# Swaps in a minibinder against a bacterial acetyltransferase

The target was a bacterial acetyltransferase, a ribosomal protein N-acetylase.

Target sequence: MVVEGAKVDIRKSNISEIRHSDIDDIIAIKNIYSQPSCYSGTLQHPFPSLQRWQKRLSDLPENFHSLVAIIDGVVAGQIGMEVMSNPRRKHVANIGMAVDEKYQGLGVGEALVKAMVELAHNWLAIRRIELEVYTDNHAAIALYKRNGFIIEGEARDYAFRGGEYVDAFIMANVKES

Starting minibinder, 67 residues: MEIIATDLGDGLLLARVPDEEGVRIARVAVRRALVERGLWPDADIVDEVVPPQPGRPYEVYFERLPQ

The two are predicted to dock like this:
Amino acid sequence: MVVEGAKVDIRKSNISEIRHSDIDDIIAIKNIYSQPSCYSGTLQHPFPSLQRWQKRLSDLPENFHSLVAIIDGVVAGQIGMEVMSNPRRKHVANIGMAVDEKYQGLGVGEALVKAMVELAHNWLAIRRIELEVYTDNHAAIALYKRNGFIIEGEARDYAFRGGEYVDAFIMANVKES
Amino acid sequence: MEIIATDLGDGLLLARVPDEEGVRIARVAVRRALVERGLWPDADIVDEVVPPQPGRPYEVYFERLPQ
Repeated sequence: MVVEGAKVDIRKSNISEIRHSDIDDIIAIKNIYSQPSCYSGTLQHPFPSLQRWQKRLSDLPENFHSLVAIIDGVVAGQIGMEVMSNPRRKHVANIGMAVDEKYQGLGVGEALVKAMVELAHNWLAIRRIELEVYTDNHAAIALYKRNGFIIEGEARDYAFRGGEYVDAFIMANVKES
Repeated sequence: MEIIATDLGDGLLLARVPDEEGVRIARVAVRRALVERGLWPDADIVDEVVPPQPGRPYEVYFERLPQ
């Protein structure tokens, strides 16, 4: 059986840049996390305040890192990483990310995770990168697995979302060596 | 049918399709395009269909195995 009439157009990702976020990105980042798929897939509230995001991102503590992906001059996604402050856990960091709904399926999440893993493992001496992801977020789970994350456990009734309790996987990428 | 496959680098492509028929077509057509265009050897290509969420397109990832 031949798949006649199927035309495959292979395109390069149009992500022009992955960089640290700055003050000018705050509104765009807040707007991404305000989207239903983004606040439902994270611990963010559905009605975020610009003031809260300005405070969160305008004076980042030294242990927090924020990267954005740029497509055609627009912030398409963001990933944040918090390095643990306890001296016995300084090799550990936790990450969370969101991709603008308009830019999903363009490799934005993949690029952000890859860049943050590179930063963490090779420049910040982080050995263990942790995250929590809702068990029904199959796309994010698959993305993390492709990037070296392994499920280490399941947190039952991890969070309240839309009137229901939801489970989360605890996933980690531990650098081999 | 037109299928857009985005090259994400490091031997990874993503195709988004609207339904299960699109998945079946993409799994064949994208692999065929990669091989016929001399981009990836057939023996190195694996794919994964990500379970869809309601209201979202199906996602098919194509990966080139190392070597």

The structures and outcomes here were all computed, and no affinity measurement backs them.

## The first strand and the helix

The first mutant, E2L, had a neutral predicted effect against the reference, meaning the best design so far and at this point the starting sequence. E2, on the binder's first strand, lay close to the like charge of target D9. Leucine removed that pairing and rested against target K7, while binder I25 picked up a contact with target V2. None of this amounted to an advantage, and the swap was dropped.

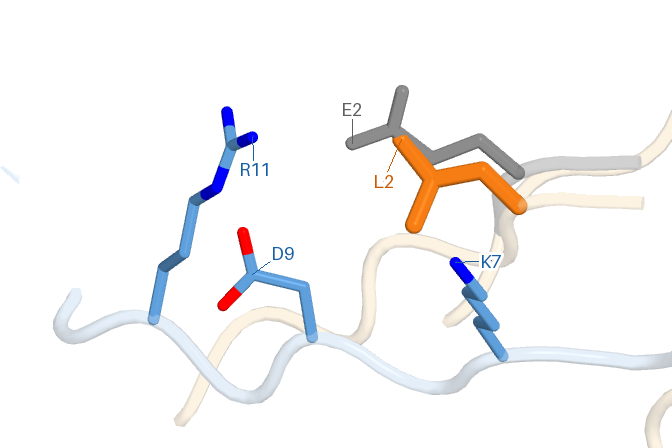
E2L near target K7, D9 and R11, with the old side chain in gray, the new one in orange and target residues in blue. These views use one predicted model apiece and draw its polar contacts as dashes; only those that persist from model to model count as bonds in the text.

For E2Q the predicted effect was also neutral. Glutamine removed the charge while staying polar, and only grazed target K7, D9 and R11. Any repulsion from D9 apparently cost little, and E2 stayed.

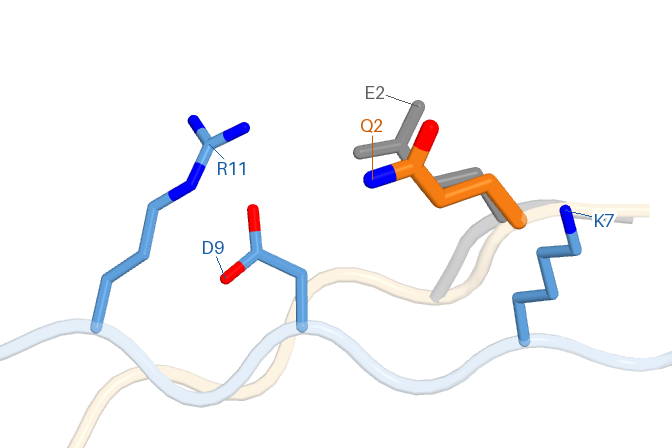
E2Q with target K7, D9 and R11.

I3Q+T6K+I25W had a strongly negative predicted effect. In the reference, binder I3 made backbone hydrogen bonds with target K7 and D9, T6 leaned on target S13, and I25 in the helix brushed target V3 and A6. The mutant could not be placed reliably on the target, so there were no new contacts to read, and no single swap could be blamed.

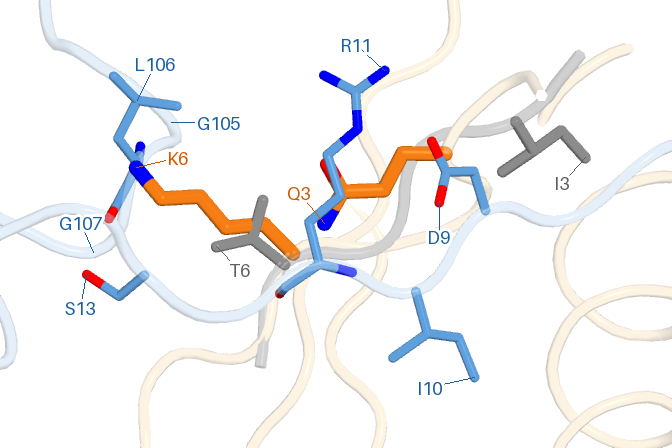
T6K and I3Q, laid onto the earlier design's pose, near target D9, I10, R11, S13 and G105 to G107.

The predicted effect of D7S+I25T+V28F was strongly negative as well, again without a trustworthy binding mode. Binder D7 had extended the strand pairing through backbone bonds to target R11 and S13, while I25 and V28 faced target V3. Serine can make the same backbone bonds, so any harm from it would have been less direct. A more polar residue at 25 or a bulky ring at 28 might have disturbed the helix, but the swaps were not separated.

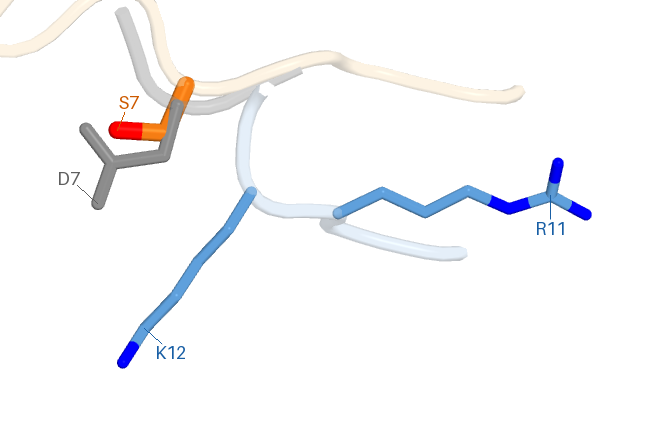
D7S with target R11 and K12.

M1Q made no appreciable predicted difference and was not kept. The binder's terminal methionine had formed backbone hydrogen bonds with target G5 and K7, and glutamine held only the link to K7. The very tip of the pairing seemed able to loosen at little cost.

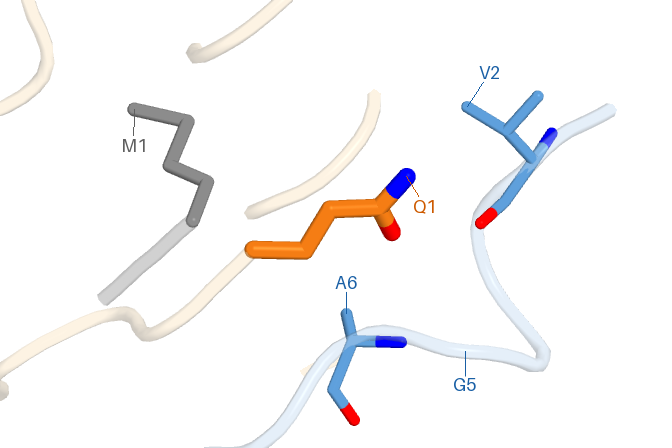
M1Q with target V2, G5 and A6.

## Around the target's Q104–G107 loop and the binder's periphery

With L8Q+L14N+R56H, the predicted effect was positive, and this mutant became the reference. Binder L8 and L14 had lain against target G107 and G105. Glutamine kept the G107 contact, and asparagine, on the second strand, made a hydrogen bond to the backbone of G105. Histidine at 56 only skimmed target S37 and Q104, as arginine had.

Elsewhere, binder A5, T6 and R16 settled against target I10, L106 and Q104 respectively, while the salt bridge from binder E48 to target R146 was lost. Glycines leave their backbone exposed, so amide side chains may have suited this loop better than leucines, though the gain belonged to the three swaps together.

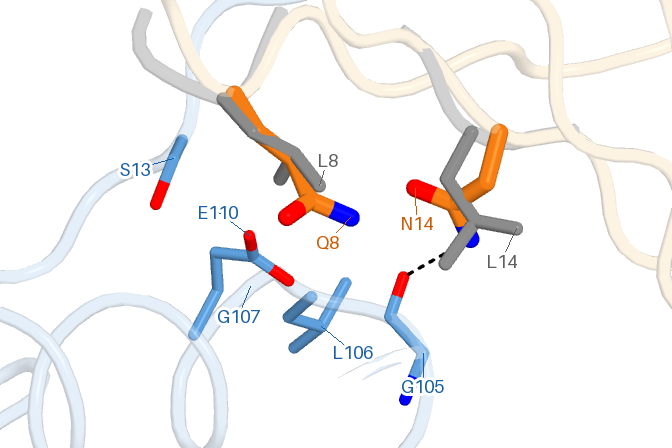
L8Q and L14N with target S13, G105, L106, G107 and E110.

P41D came out neutral in the prediction and was left behind. Neither proline nor aspartate in this binder loop made lasting contact with the target. A contact between binder I25 and target V2 was absent from the mutant, with no evident penalty.

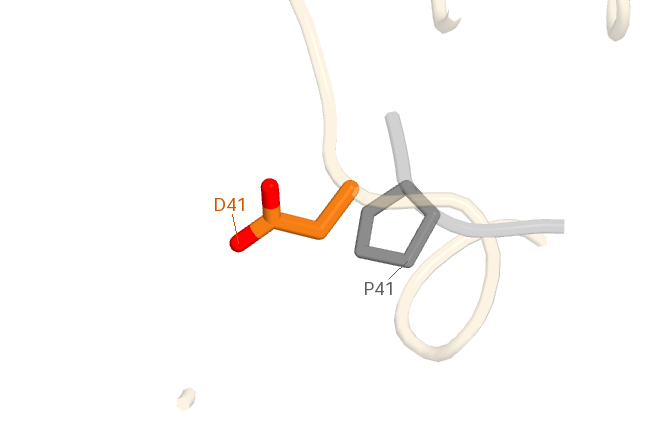
P41D, with no target residue close enough to be drawn.

F62W had a positive predicted effect and was carried forward. Position 62, on the binder's fourth strand, had no stable contact with the target as either residue. The differences appeared elsewhere: binder Q53 came against target H138 and hydrogen-bonded to the backbone of H138 and A139. Meanwhile binder R16 lost its bond to the backbone of target Q104, and I25 its contact with target V2. The larger ring may have adjusted the binder's own packing, but no direct contact explained the gain.

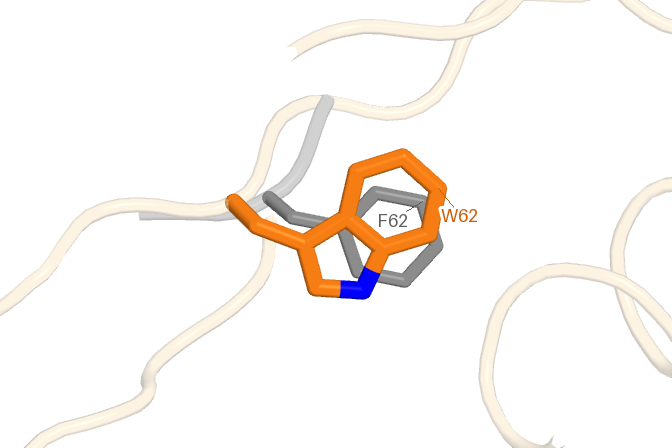
F62W, with no target residue near enough to show.

For Q8M+N14E+E59A, the predicted effect was strongly negative. In the reference, binder Q8 sat on target G107, N14 bonded to the backbone of G105, and E59 just reached G105. No dependable pose emerged for the mutant. Methionine lacks glutamine's amide, and glutamate cannot donate a hydrogen bond as asparagine can, so a poorer match to the loop was plausible. A contribution from E59A could not be excluded.

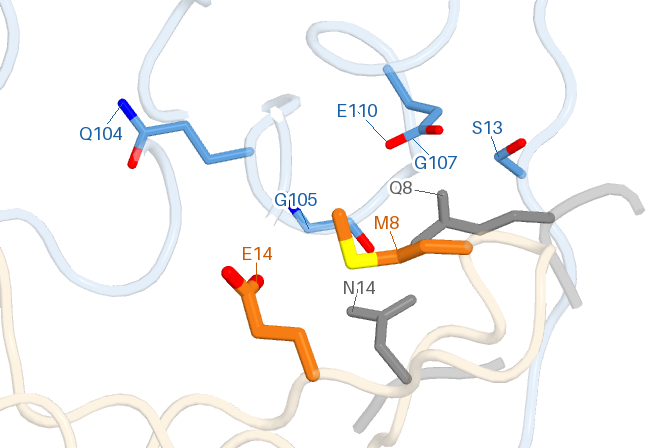
Q8M and N14E with target S13, Q104, G105, G107 and E110.

G22A left the prediction essentially unchanged and was not adopted. Alanine generally favors a helix more than glycine does, but neither engaged the target from this helical position. Binder Q53 lost its hydrogen bonds to the backbone of target H138 and A139, which suggested that those bonds were worth little.

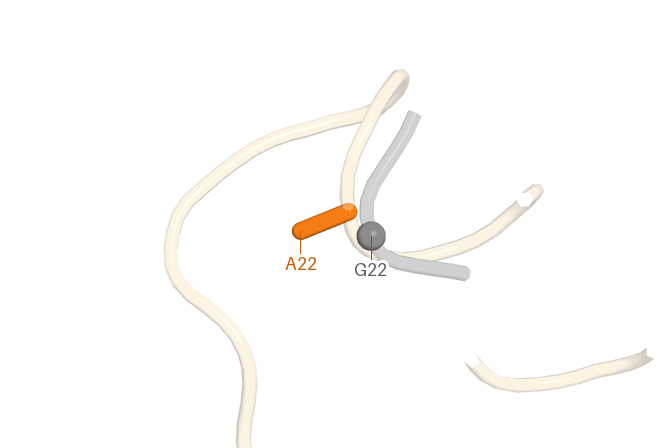
G22A, with no target residue within drawing range.

The reversion Q8L had a negative predicted effect. Leucine still lay against target G107, but binder A5 lost its contact with target I10, and Q53 lost its packing and backbone bond at target H138. This single swap showed that glutamine was preferred at 8 in this background, and Q8 stayed. A polar side chain may have seated the strand better beside the loop, although the G107 contact alone did not distinguish the two.

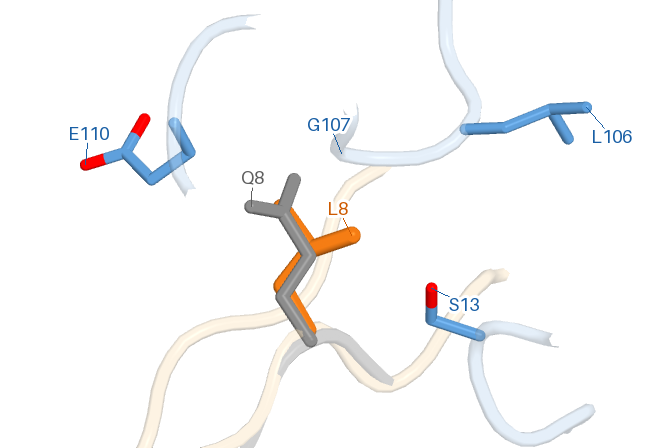
Q8L with target S13, L106, G107 and E110.

## The strand pairing and the surfaces against target V3 and V8

I3H was strongly negative in its predicted effect. Histidine preserved the backbone hydrogen bonds to target K7 and D9, yet binder A5 came away from target I10 and Q53 lost contacts with target H138. The side chain therefore mattered even where the listed bonds belonged to the backbone. Isoleucine favors strands and offers a nonpolar surface near target V8, and a polar ring probably served less well on both counts. That reading also fitted the earlier mutant containing I3Q.

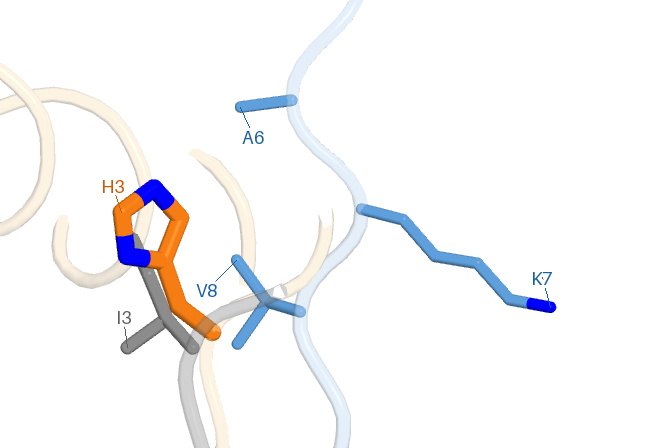
I3H with target A6, K7 and V8.

Next door, the predicted effect of I4L was neutral. Binder I4 had rested on target R11, and leucine reached both R11 and D9. Binder I3 gained contact with target V8, the E2 charge was no longer close to target D9, and Q53 lost some of its hold on target H138 and A139. Either aliphatic residue seemed able to cover the stem of the arginine, and I4 remained.

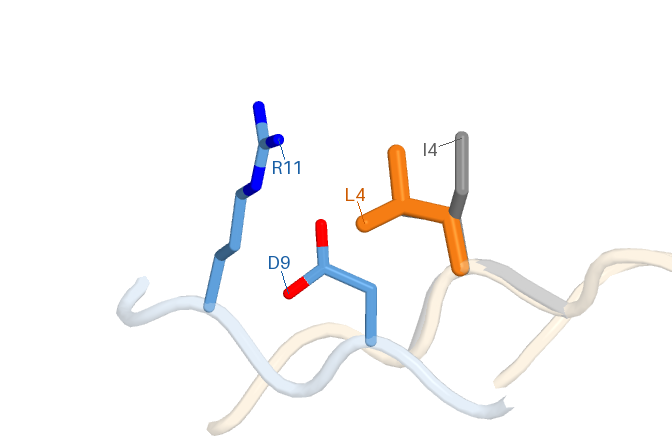
I4L with target D9 and R11.

V30T+P51L+Y61T gave a negative predicted effect and was discarded. Threonine at 30 still met target V8, and leucine at 51 still met target H138, but threonine at 61 hardly reached target R146, against which the tyrosine had lain. Binder A5 and L13 both lost target I10, and Q53 gave up its bond to the H138 backbone. New contacts from Q53 to target D136 and from I3 to target V8 did not compensate. Losing an aromatic ring beside arginine was one possible cause, as were a hydroxyl next to V8 and the loss of proline's rigidity.

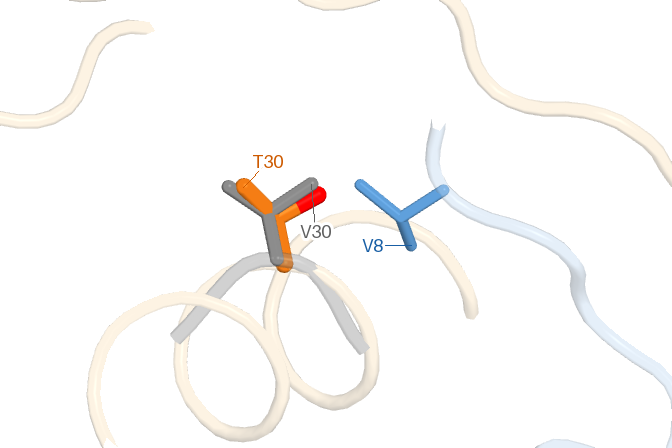
V30T with target V8.

The prediction registered no real change for I25L. Isoleucine in the binder's helix had by now been resting on target V3, whereas leucine only brushed target G5. Binder R32 took up contact with V3, and Q53 lost its bond to the backbone of target A139. The helix evidently tolerated this conservative swap, though it was not kept.

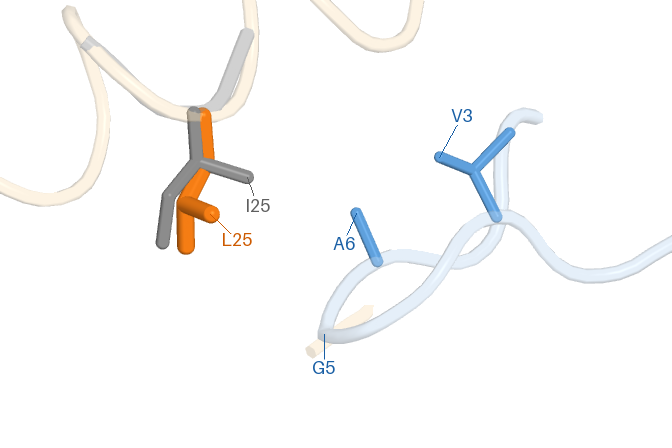
I25L with target V3, G5 and A6.

E2D had a neutral predicted effect, so glutamate again stayed. The shorter acid no longer crowded target D9 and only just touched K7, while binder I3 gained contact with target V8. Leucine, glutamine and aspartate had now each relieved the like-charge pairing without benefit, marking position 2 as permissive.

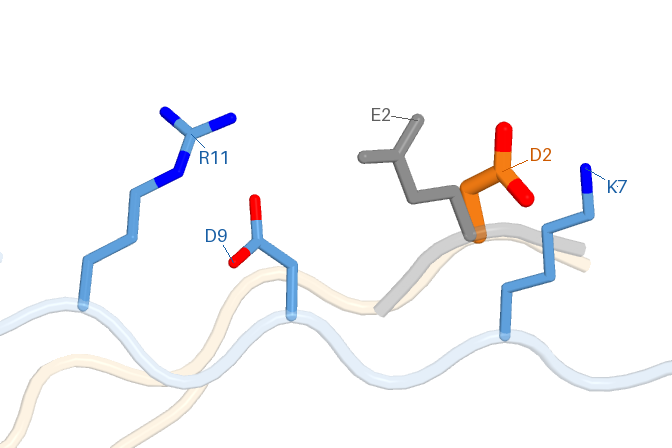
E2D with target K7, D9 and R11.

R32L was likewise neutral in the prediction and was set aside. The arginine in the binder's helix had only a glancing contact with target V3, and leucine made no persistent contact at all. Binder V28 also lost touch with V3, suggesting that packing against the target's N-terminal stretch was a minor contribution.

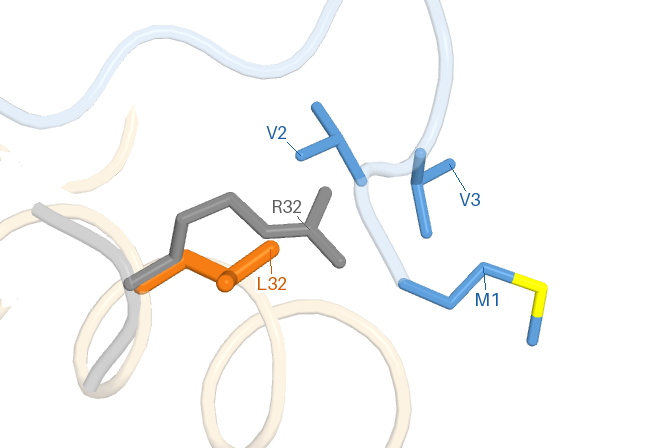
R32L with target M1, V2 and V3.

## The loop facing target D136–A139

The predicted effect of Q53G was positive, making this mutant the reference. Binder Q53 had lain against target H138 and bonded to the backbone of H138 and A139. Glycine gave these contacts up and only skirted D136 and H138, but the neighboring binder P54 now rested on target D136. Removing the side chain, or freeing the backbone, may have let the loop settle more comfortably. The glutamine's bonds had already disappeared in neutral mutants, consistent with their being dispensable.

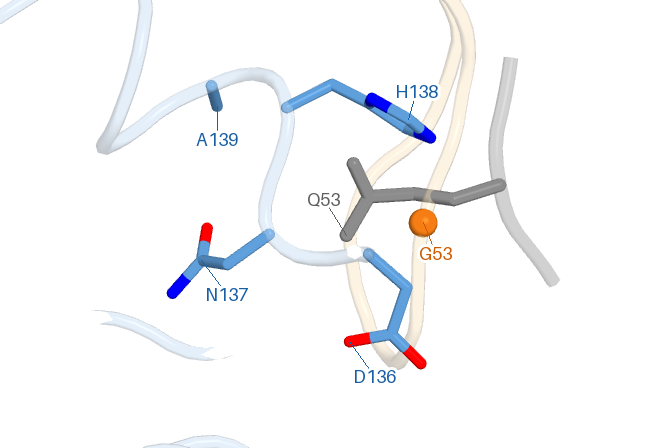
Q53G with target D136, N137, H138 and A139.

## What this target wants from a binder

The best design overall carried L8Q+L14N+Q53G+R56H+F62W. Its predicted advantage over the start was large, and its interface was modelled with confidence.

Final sequence: MEIIATDQGDGLLNARVPDEEGVRIARVAVRRALVERGLWPDADIVDEVVPPGPGHPYEVYWERLPQ

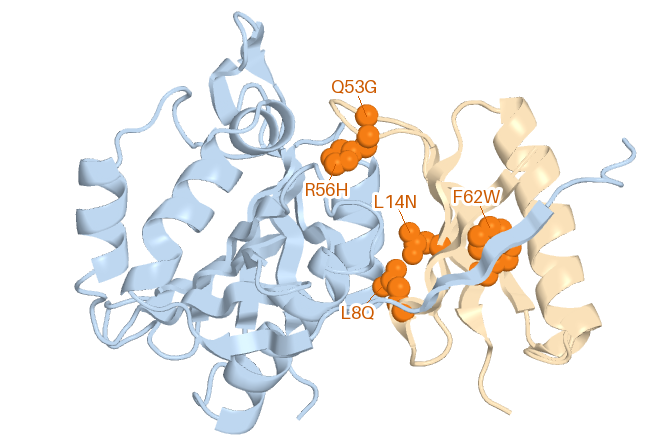
The final complex, with the target in pale blue, the binder in pale orange and side chains that differ from the start as orange spheres.

The predictions favored a binder built around strand pairing, with the backbone of binder M1, I3, A5 and D7 bonded along target K7, D9, R11 and S13. Position 3 did best with its nonpolar, strand-forming isoleucine, while position 4 accepted either isoleucine or leucine. Packing of binder A5 and L13 on target I10 accompanied the better designs, and the A5 contact was lost in each weaker mutant whose contacts could be read.

Beside the target's G105–G107 loop, the predictions favored neutral polar side chains: glutamine at binder 8, supported by a single swap, and asparagine at 14, supported only in combination. They also favored glycine at 53, with P54 against target D136, and tryptophan at 62, which apparently acted indirectly.

Other contacts persisted without being tested singly. Binder D10 formed a salt bridge with target K114, V30 and A33 covered target V8, L12 and Y61 flanked target R146, and V50 and P51 met target H138.

The clearest things to avoid were histidine at binder 3 and a return to leucine at 8. The combinations that put a polar residue at 3, acid at 14, a ring at 25 or 28, or threonine at 61 also fared poorly, though the blame was unresolved. The single swaps at binder positions 1, 2, 4, 22, 25, 32 and 41 made little difference. Neither removing a like-charge pair nor keeping a hydrogen bond was enough by itself to improve predicted binding.